An aspartate on one helix of the target, an XdhC family protein from Methylobacteriaceae, lies where all three heavy-chain binding loops of the starting antibody Fv converge.

Target sequence: MREVRIRTASGLRGTPPVALGAWRGVSGRRYVVIVHDLAAAPMIEAPGAVVLGVRRQEDGIAVLLGAGHLGSVVECAAQAALDGATELHIHRLADTAVERDAMVRDLVDDGID

Starting design: VH: EVKLLESGGGLVQPGGSQKLSCAASGFSFSNFMMSWVRQAPGKGLEWIGEIFPDGGTTNYTPSLKDKFIISRDNAKNTLYLQMSKVRSEDTALYYCARQVWGSLRYWGQGTTLTVSS VL: DIVMTQAAFSNPVTLGTSASISCRSSKSLDPNNSGNYFYWYLQKPGQSPQLLIYQATIRASGVPDRFSSSGSGTDFTLRISRVEAEDVGVYYCAQSVEVPYTFGGGTKLEIK

Predicted complex (target, then binder):
Amino acid sequence: MREVRIRTASGLRGTPPVALGAWRGVSGRRYVVIVHDLAAAPMIEAPGAVVLGVRRQEDGIAVLLGAGHLGSVVECAAQAALDGATELHIHRLADTAVERDAMVRDLVDDGID
Amino acid sequence: EVKLLESGGGLVQPGGSQKLSCAASGFSFSNFMMSWVRQAPGKGLEWIGEIFPDGGTTNYTPSLKDKFIISRDNAKNTLYLQMSKVRSEDTALYYCARQVWGSLRYWGQGTTLTVSS
Amino acid sequence: DIVMTQAAFSNPVTLGTSASISCRSSKSLDPNNSGNYFYWYLQKPGQSPQLLIYQATIRASGVPDRFSSSGSGTDFTLRISRVEAEDVGVYYCAQSVEVPYTFGGGTKLEIK
Repeated sequence: MREVRIRTASGLRGTPPVALGAWRGVSGRRYVVIVHDLAAAPMIEAPGAVVLGVRRQEDGIAVLLGAGHLGSVVECAAQAALDGATELHIHRLADTAVERDAMVRDLVDDGID
Repeated sequence: EVKLLESGGGLVQPGGSQKLSCAASGFSFSNFMMSWVRQAPGKGLEWIGEIFPDGGTTNYTPSLKDKFIISRDNAKNTLYLQMSKVRSEDTALYYCARQVWGSLRYWGQGTTLTVSS
Repeated sequence: DIVMTQAAFSNPVTLGTSASISCRSSKSLDPNNSGNYFYWYLQKPGQSPQLLIYQATIRASGVPDRFSSSGSGTDFTLRISRVEAEDVGVYYCAQSVEVPYTFGGGTKLEIK
């Protein structure tokens, strides 16, 4: 299972709690994400983020359905919905398109170079 | 190593039924969407449909929806394609593929269905 | 349904030179010019299709860097620099913006 854990971090001084998770890529790299319900997509402003489409099973296990960074969070959510996602996991720390492409590849492509 | 192996093809009469299988190994089958794609002799690729990881939802090319049923058995790591009311235009090489965010990264070698009278 | 249109044959190319393969969709795949759920596949003679490019720009593992993809909206191009004999086959574009997912008709790469 690639999801390492999900937990809620307390908000700092009056901010709402933030649901956090992490995913481990094929490289072993760990990517910290903010966890959202799929329905929250129109309310999320995350330019330059990598968006993960996730299905949360009834037993609490998260299944990564795919990831992308091209387009808005709403467009990524539309693709995630086509694959049956229930959540979006958002990673904001990849600053360039090249870094975001590399993250998507590390999360979803398990082939051998 | 990810491997997909289709089976169950062969000769079938028009109007008949056939069930194809796709045996998966080398990955956690129950975590992935799966697709069926076919290729008629000398023709291009045609997406048939897909099934969600838990098997609870399927989507199909609309013209095939009433003829083809995709199912999976996660305990056996096996994907299925049940075909009914087959016609000569269903003659094709049938591939299974592992799907991630719309991409088909791994394909089997295919199994051939031939529909002839 | 989104129709993906390709010419059946590329312009023939000499080994070691560049080739381009074009694909057009009947509907914009990215109305905001930022998210293209668009793919390239290669089917070599006698083989199953293999993924070359996913999400418009990302090369699949094992695909040489002489393959690149560009375009947006309705017009997409696969470029192959320094064409090699092993690049012979049929190239398919595909979309996953909406169900049914659809492939182009395929473009056969020809070597002079």

Binder residues are marked HC (heavy chain) or LC (light chain) and numbered sequentially along each chain; unmarked residues belong to the target. The aspartate is D83, and HC W101 lies against its helix and the neighbouring strands. Each trial is compared with the parent sequence, the best design so far. All structures and binding verdicts come from computation, not measurement.

## Trial 1: LC S61

LC S61N makes the design far less likely to bind, by the model. The CDR-L2 serine hydrogen-bonds to D109 through backbone and side chain, and rests against G111. The variant has no reliable modelled placement, so we can only infer that the larger amide crowds this spot.

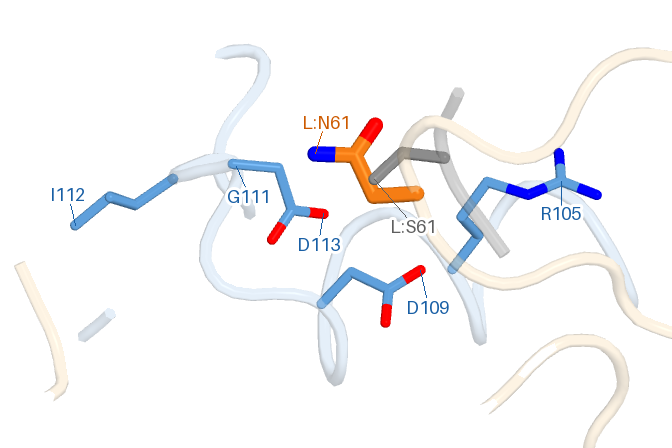
LC S61N near D109 and G111, with the old side chain gray, the new one orange and target residues blue. Here and below, any dashes link polar atoms that lie close in one sampled model; a bond that most other predictions lack is treated as absent in the text.

## Trial 2: HC D54 and LC Y37

With HC D54F and LC Y37Q, predicted affinity falls steeply. In the parent sequence, the CDR-H2 aspartate forms a salt bridge with R55 and the CDR-L1 tyrosine lies against Q79. The replacements remove a charge and a ring, and the model cannot place the variant dependably. Either could be responsible.

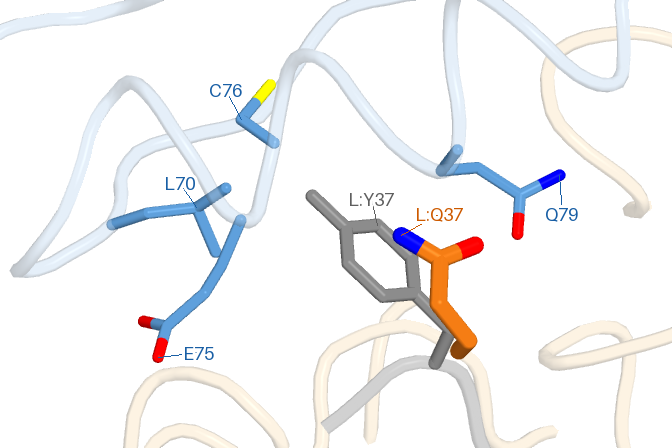
LC Y37Q with target residues L70, E75, C76 and Q79.

## Trial 3: LC S34

LC S34R leaves the prediction about level. The CDR-L1 serine touches G71 and shares a backbone hydrogen bond with it; arginine instead leans on E75, without a salt bridge. An unfavourable approach of LC D30 to E75 also disappears. Gains and losses may cancel, and the parent sequence stays.

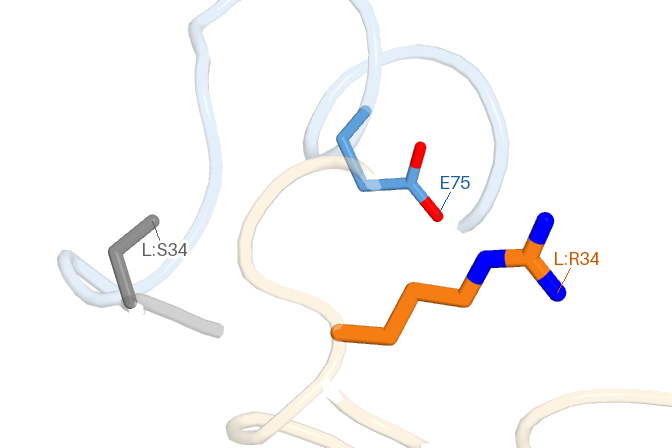
LC S34R near E75, with the old binder laid onto the new pose.

## Trial 4: HC F52

HC F52R comes out far ahead in the prediction. The CDR-H2 phenylalanine only rests on D83 and G84, whereas arginine lies along L82 and hydrogen-bonds to the backbone of A81 and L82. Carbonyls near a helix end are good partners for a guanidinium group, which may explain the gain.

Nearby, HC P53 now meets D83, and HC W101 bonds to D83 through its side chain instead of its backbone. The design gains despite losing the salt bridge from HC R98 to D110, and becomes the parent sequence.

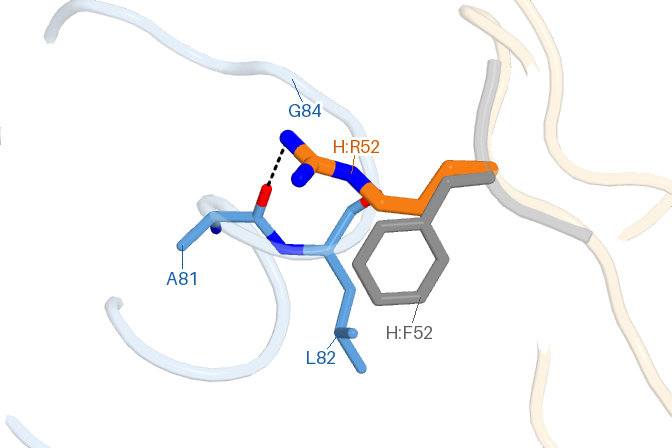
HC F52R near A81, L82 and G84, with the old binder laid onto the new pose.

## Trial 5: HC F32 and LC G35

Combining HC F32M with LC G35S gives a poorer predicted binder. The CDR-H1 phenylalanine covers I112, a hydrophobic contact that methionine fails to hold. At LC 35, glycine and serine alike only graze L70. The lost ring is a plausible cause, though the pair is not separated.

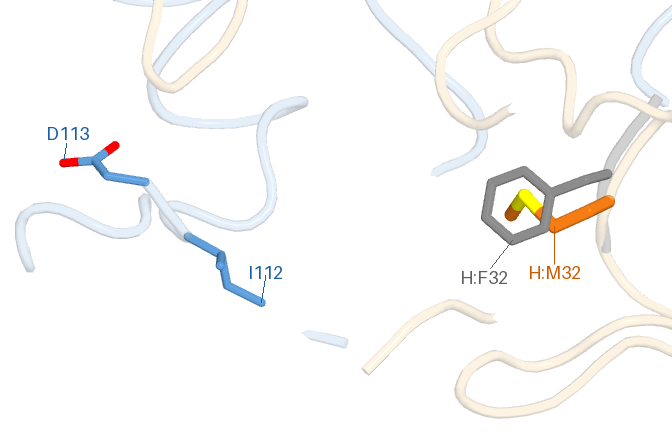
HC F32M beside I112 and D113.

## Trial 6: HC P53

Predicted affinity falls with HC P53R. The CDR-H2 proline sits against D83, but arginine lies against R55, bringing positive charges together. HC R52 also loses its bond to the A81 backbone. Repulsion and a less constrained loop could both contribute.

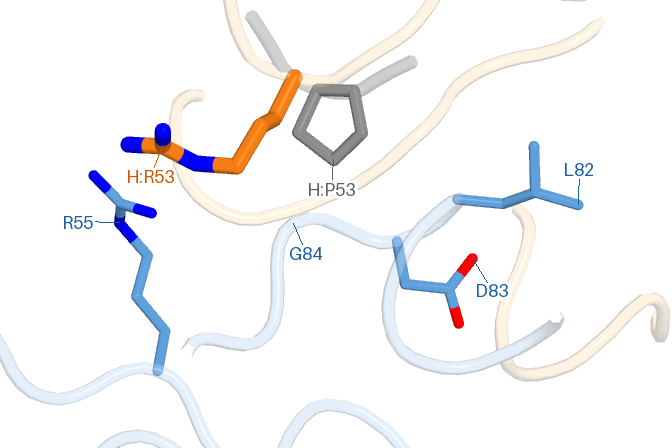
HC P53R with R55, L82, D83 and G84.

## Trial 7: LC N33

LC N33D is about as likely to bind as the parent sequence, by the model. Neither side chain at this CDR-L1 position keeps a lasting contact with the target, so the added charge presumably has little to act on. The replacement is not kept.

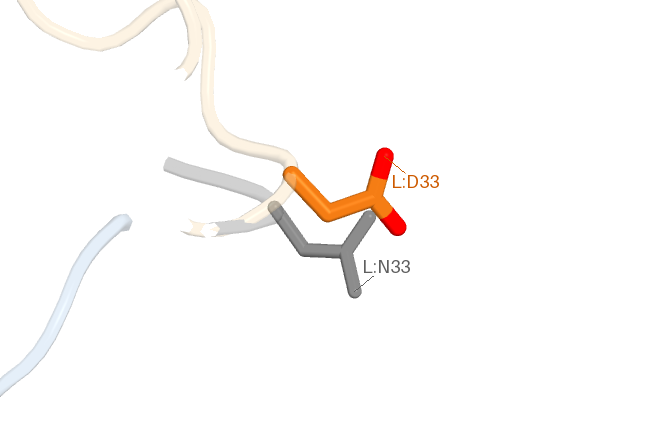
LC N33D, with no target residue close enough to be drawn.

## Trial 8: HC W101

HC W101K comes out far behind in the prediction. The CDR-H3 tryptophan fits against G66, A67 and G68 on a strand and C76, Q79 and A80 on the helix, and hydrogen-bonds to D83. Such small residues leave room for a broad ring, which slender, charged lysine probably cannot fill. No trustworthy complex emerges.

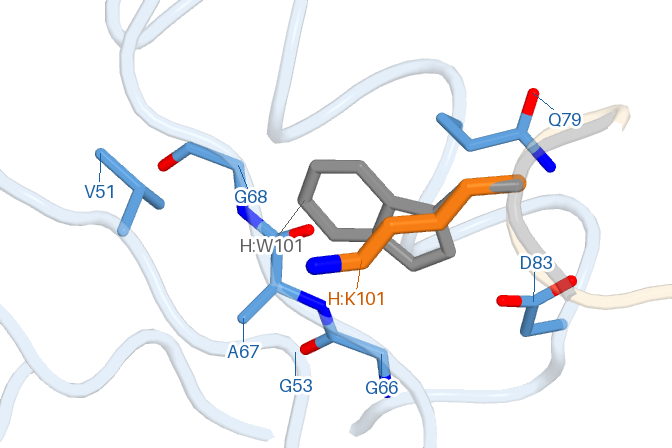
HC W101K among G66, A67, G68, Q79 and D83, with the variant laid onto the earlier design's pose.

## Trial 9: HC R52 and LC N33

Together, HC R52Y and LC N33I make a much poorer predicted binder. Tyrosine is unlikely to reproduce arginine's bonds to the A81 and L82 backbone, while the LC asparagine has no stable contact to lose. That suggests the HC replacement, but the variant's placement is too uncertain to check, and isoleucine may disturb its own loop.

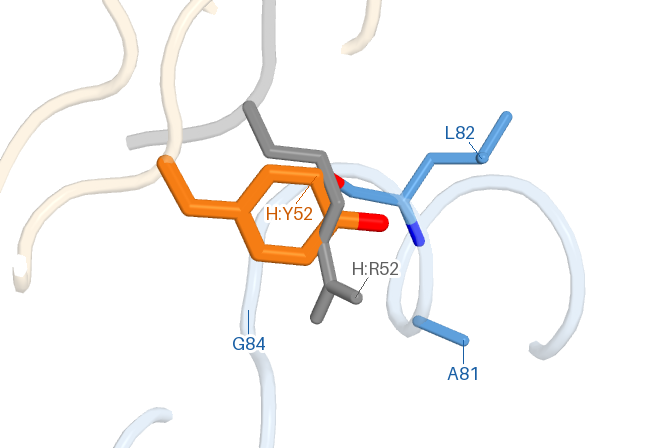
HC R52Y near A81, L82 and G84.

## Trial 10: HC M33 and LC S34

Predicted affinity rises with HC M33R and LC S34R. The CDR-H1 methionine lies against L82 and D83. Arginine keeps the L82 contact and adds a salt bridge to D83 and a hydrogen bond to Q79, suiting both the nonpolar and polar parts of this helix. At LC 34, serine's hydrogen bond to E75 gives way to a backbone bond with G71.

HC N31 gains contact with L65, while HC R52 loses its hydrogen bonds to the helix backbone. LC S34R alone is neutral in trial 3, which points toward HC R33, but that comparison uses a different parent sequence. Both replacements are carried forward.

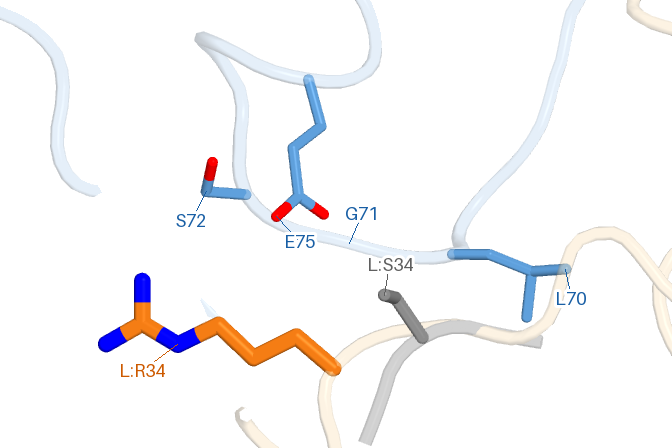
LC S34R with L70, G71, S72 and E75.

## Trial 11: HC R52 and LC G35

HC R52K with LC G35K is far less likely to bind, by the model. The HC lysine touches L82 as arginine does, while the LC lysine loses glycine's faint contact with L70 and G71. Elsewhere, HC W101 loses its bond to D83, HC N31 leaves L65 and LC Q55 leaves L70, although other contacts form. The local changes hardly explain so large a drop; either replacement may shift the loops.

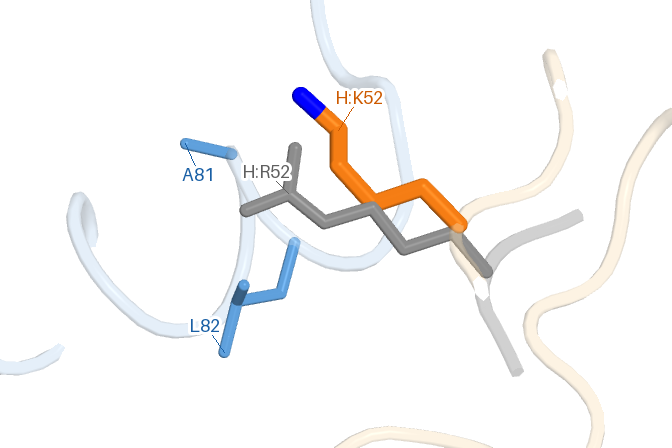
HC R52K beside A81 and L82.

## Trial 12: HC W101

With HC W101R, predicted affinity falls sharply. The binder adopts a different orientation, in which arginine meets M1, L64, L107 and V108 instead of the tryptophan's pocket. As with lysine, a long cation seems a poor substitute for the ring, even with acidic D83 nearby.

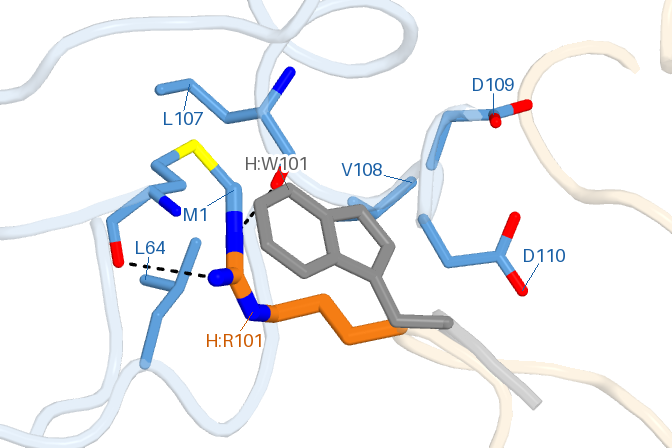
HC W101R near M1, L64, L107 and V108, with the old binder laid onto the new pose.

## Trial 13: LC R34 and LC Y54

The pair LC R34S and LC Y54E comes out behind in the prediction. Serine loses the backbone bond to G71. The framework tyrosine lies against V104 and D109, whereas glutamate just brushes V108 and brings negative charge toward an acidic helix. HC F32 also leaves I112, and LC S61 loses its backbone bond to D109. Given trial 3, LC Y54E is the likelier cause, though it is not isolated.

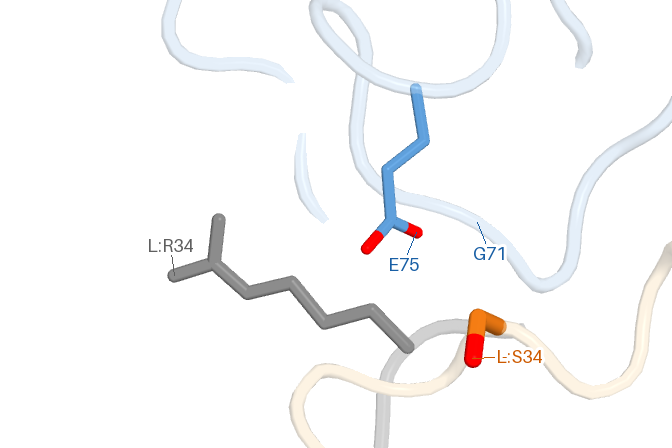
LC R34S near G71 and E75, with the old binder laid onto the new pose.

## Trial 14: LC T57

Predicted affinity holds roughly steady with LC T57H. Threonine and histidine both hydrogen-bond to D101 from CDR-L2, so either seems adequate. New contacts from LC N36 to H69 and L70, and from LC Y37 to E75, bring no clear benefit. The parent sequence stays.

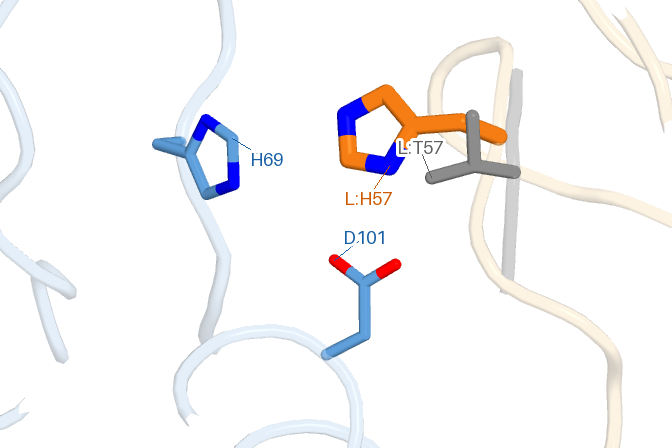
LC T57H with H69 and D101.

## Trial 15: HC S28

HC S28W yields a poorer predicted binder. In CDR-H1, serine and tryptophan both merely skim D113, so the added bulk finds no surface to cover. LC S61 loses a hydrogen bond to D109, but the local contacts do not explain why.

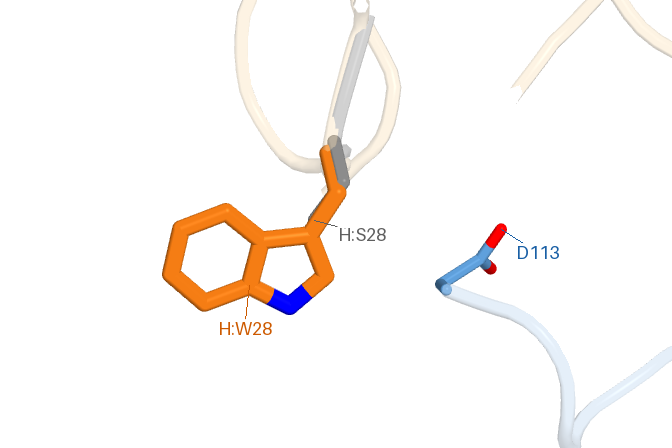
HC S28W beside D113.

## What this target wants

The best design comes from trial 10. It carries HC M33R, HC F52R and LC S34R, and is far ahead of the start in the prediction, with a confidently modelled interface.

Final design: VH: EVKLLESGGGLVQPGGSQKLSCAASGFSFSNFRMSWVRQAPGKGLEWIGEIRPDGGTTNYTPSLKDKFIISRDNAKNTLYLQMSKVRSEDTALYYCARQVWGSLRYWGQGTTLTVSS VL: DIVMTQAAFSNPVTLGTSASISCRSSKSLDPNNRGNYFYWYLQKPGQSPQLLIYQATIRASGVPDRFSSSGSGTDFTLRISRVEAEDVGVYYCAQSVEVPYTFGGGTKLEIK

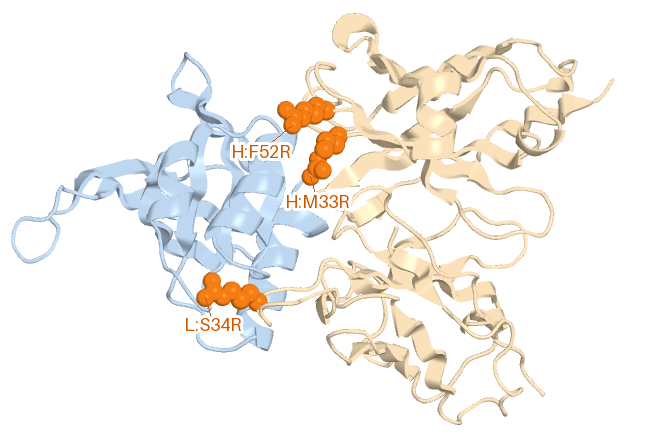
The whole final complex, target pale blue and binder pale orange, with side chains that differ from the start as orange spheres.

The predictions favor tryptophan at HC 101, between the G66–G68 strand and the C76–D83 helix. Beside it they favor arginine at HC 52 against L82 and, with less direct evidence, arginine at HC 33 reaching Q79 and D83. Around D109 they favor a small serine at LC 61. Paired replacements tentatively support keeping the rings of HC F32, LC Y37 and LC Y54, while LC 33, 34 and 57 tolerate the single changes tried.

Positive charge appears to help only where it fits. The predictions argue against lysine or arginine at HC 101, arginine at HC 53 next to R55, asparagine at LC 61, and tryptophan at the peripheral HC 28.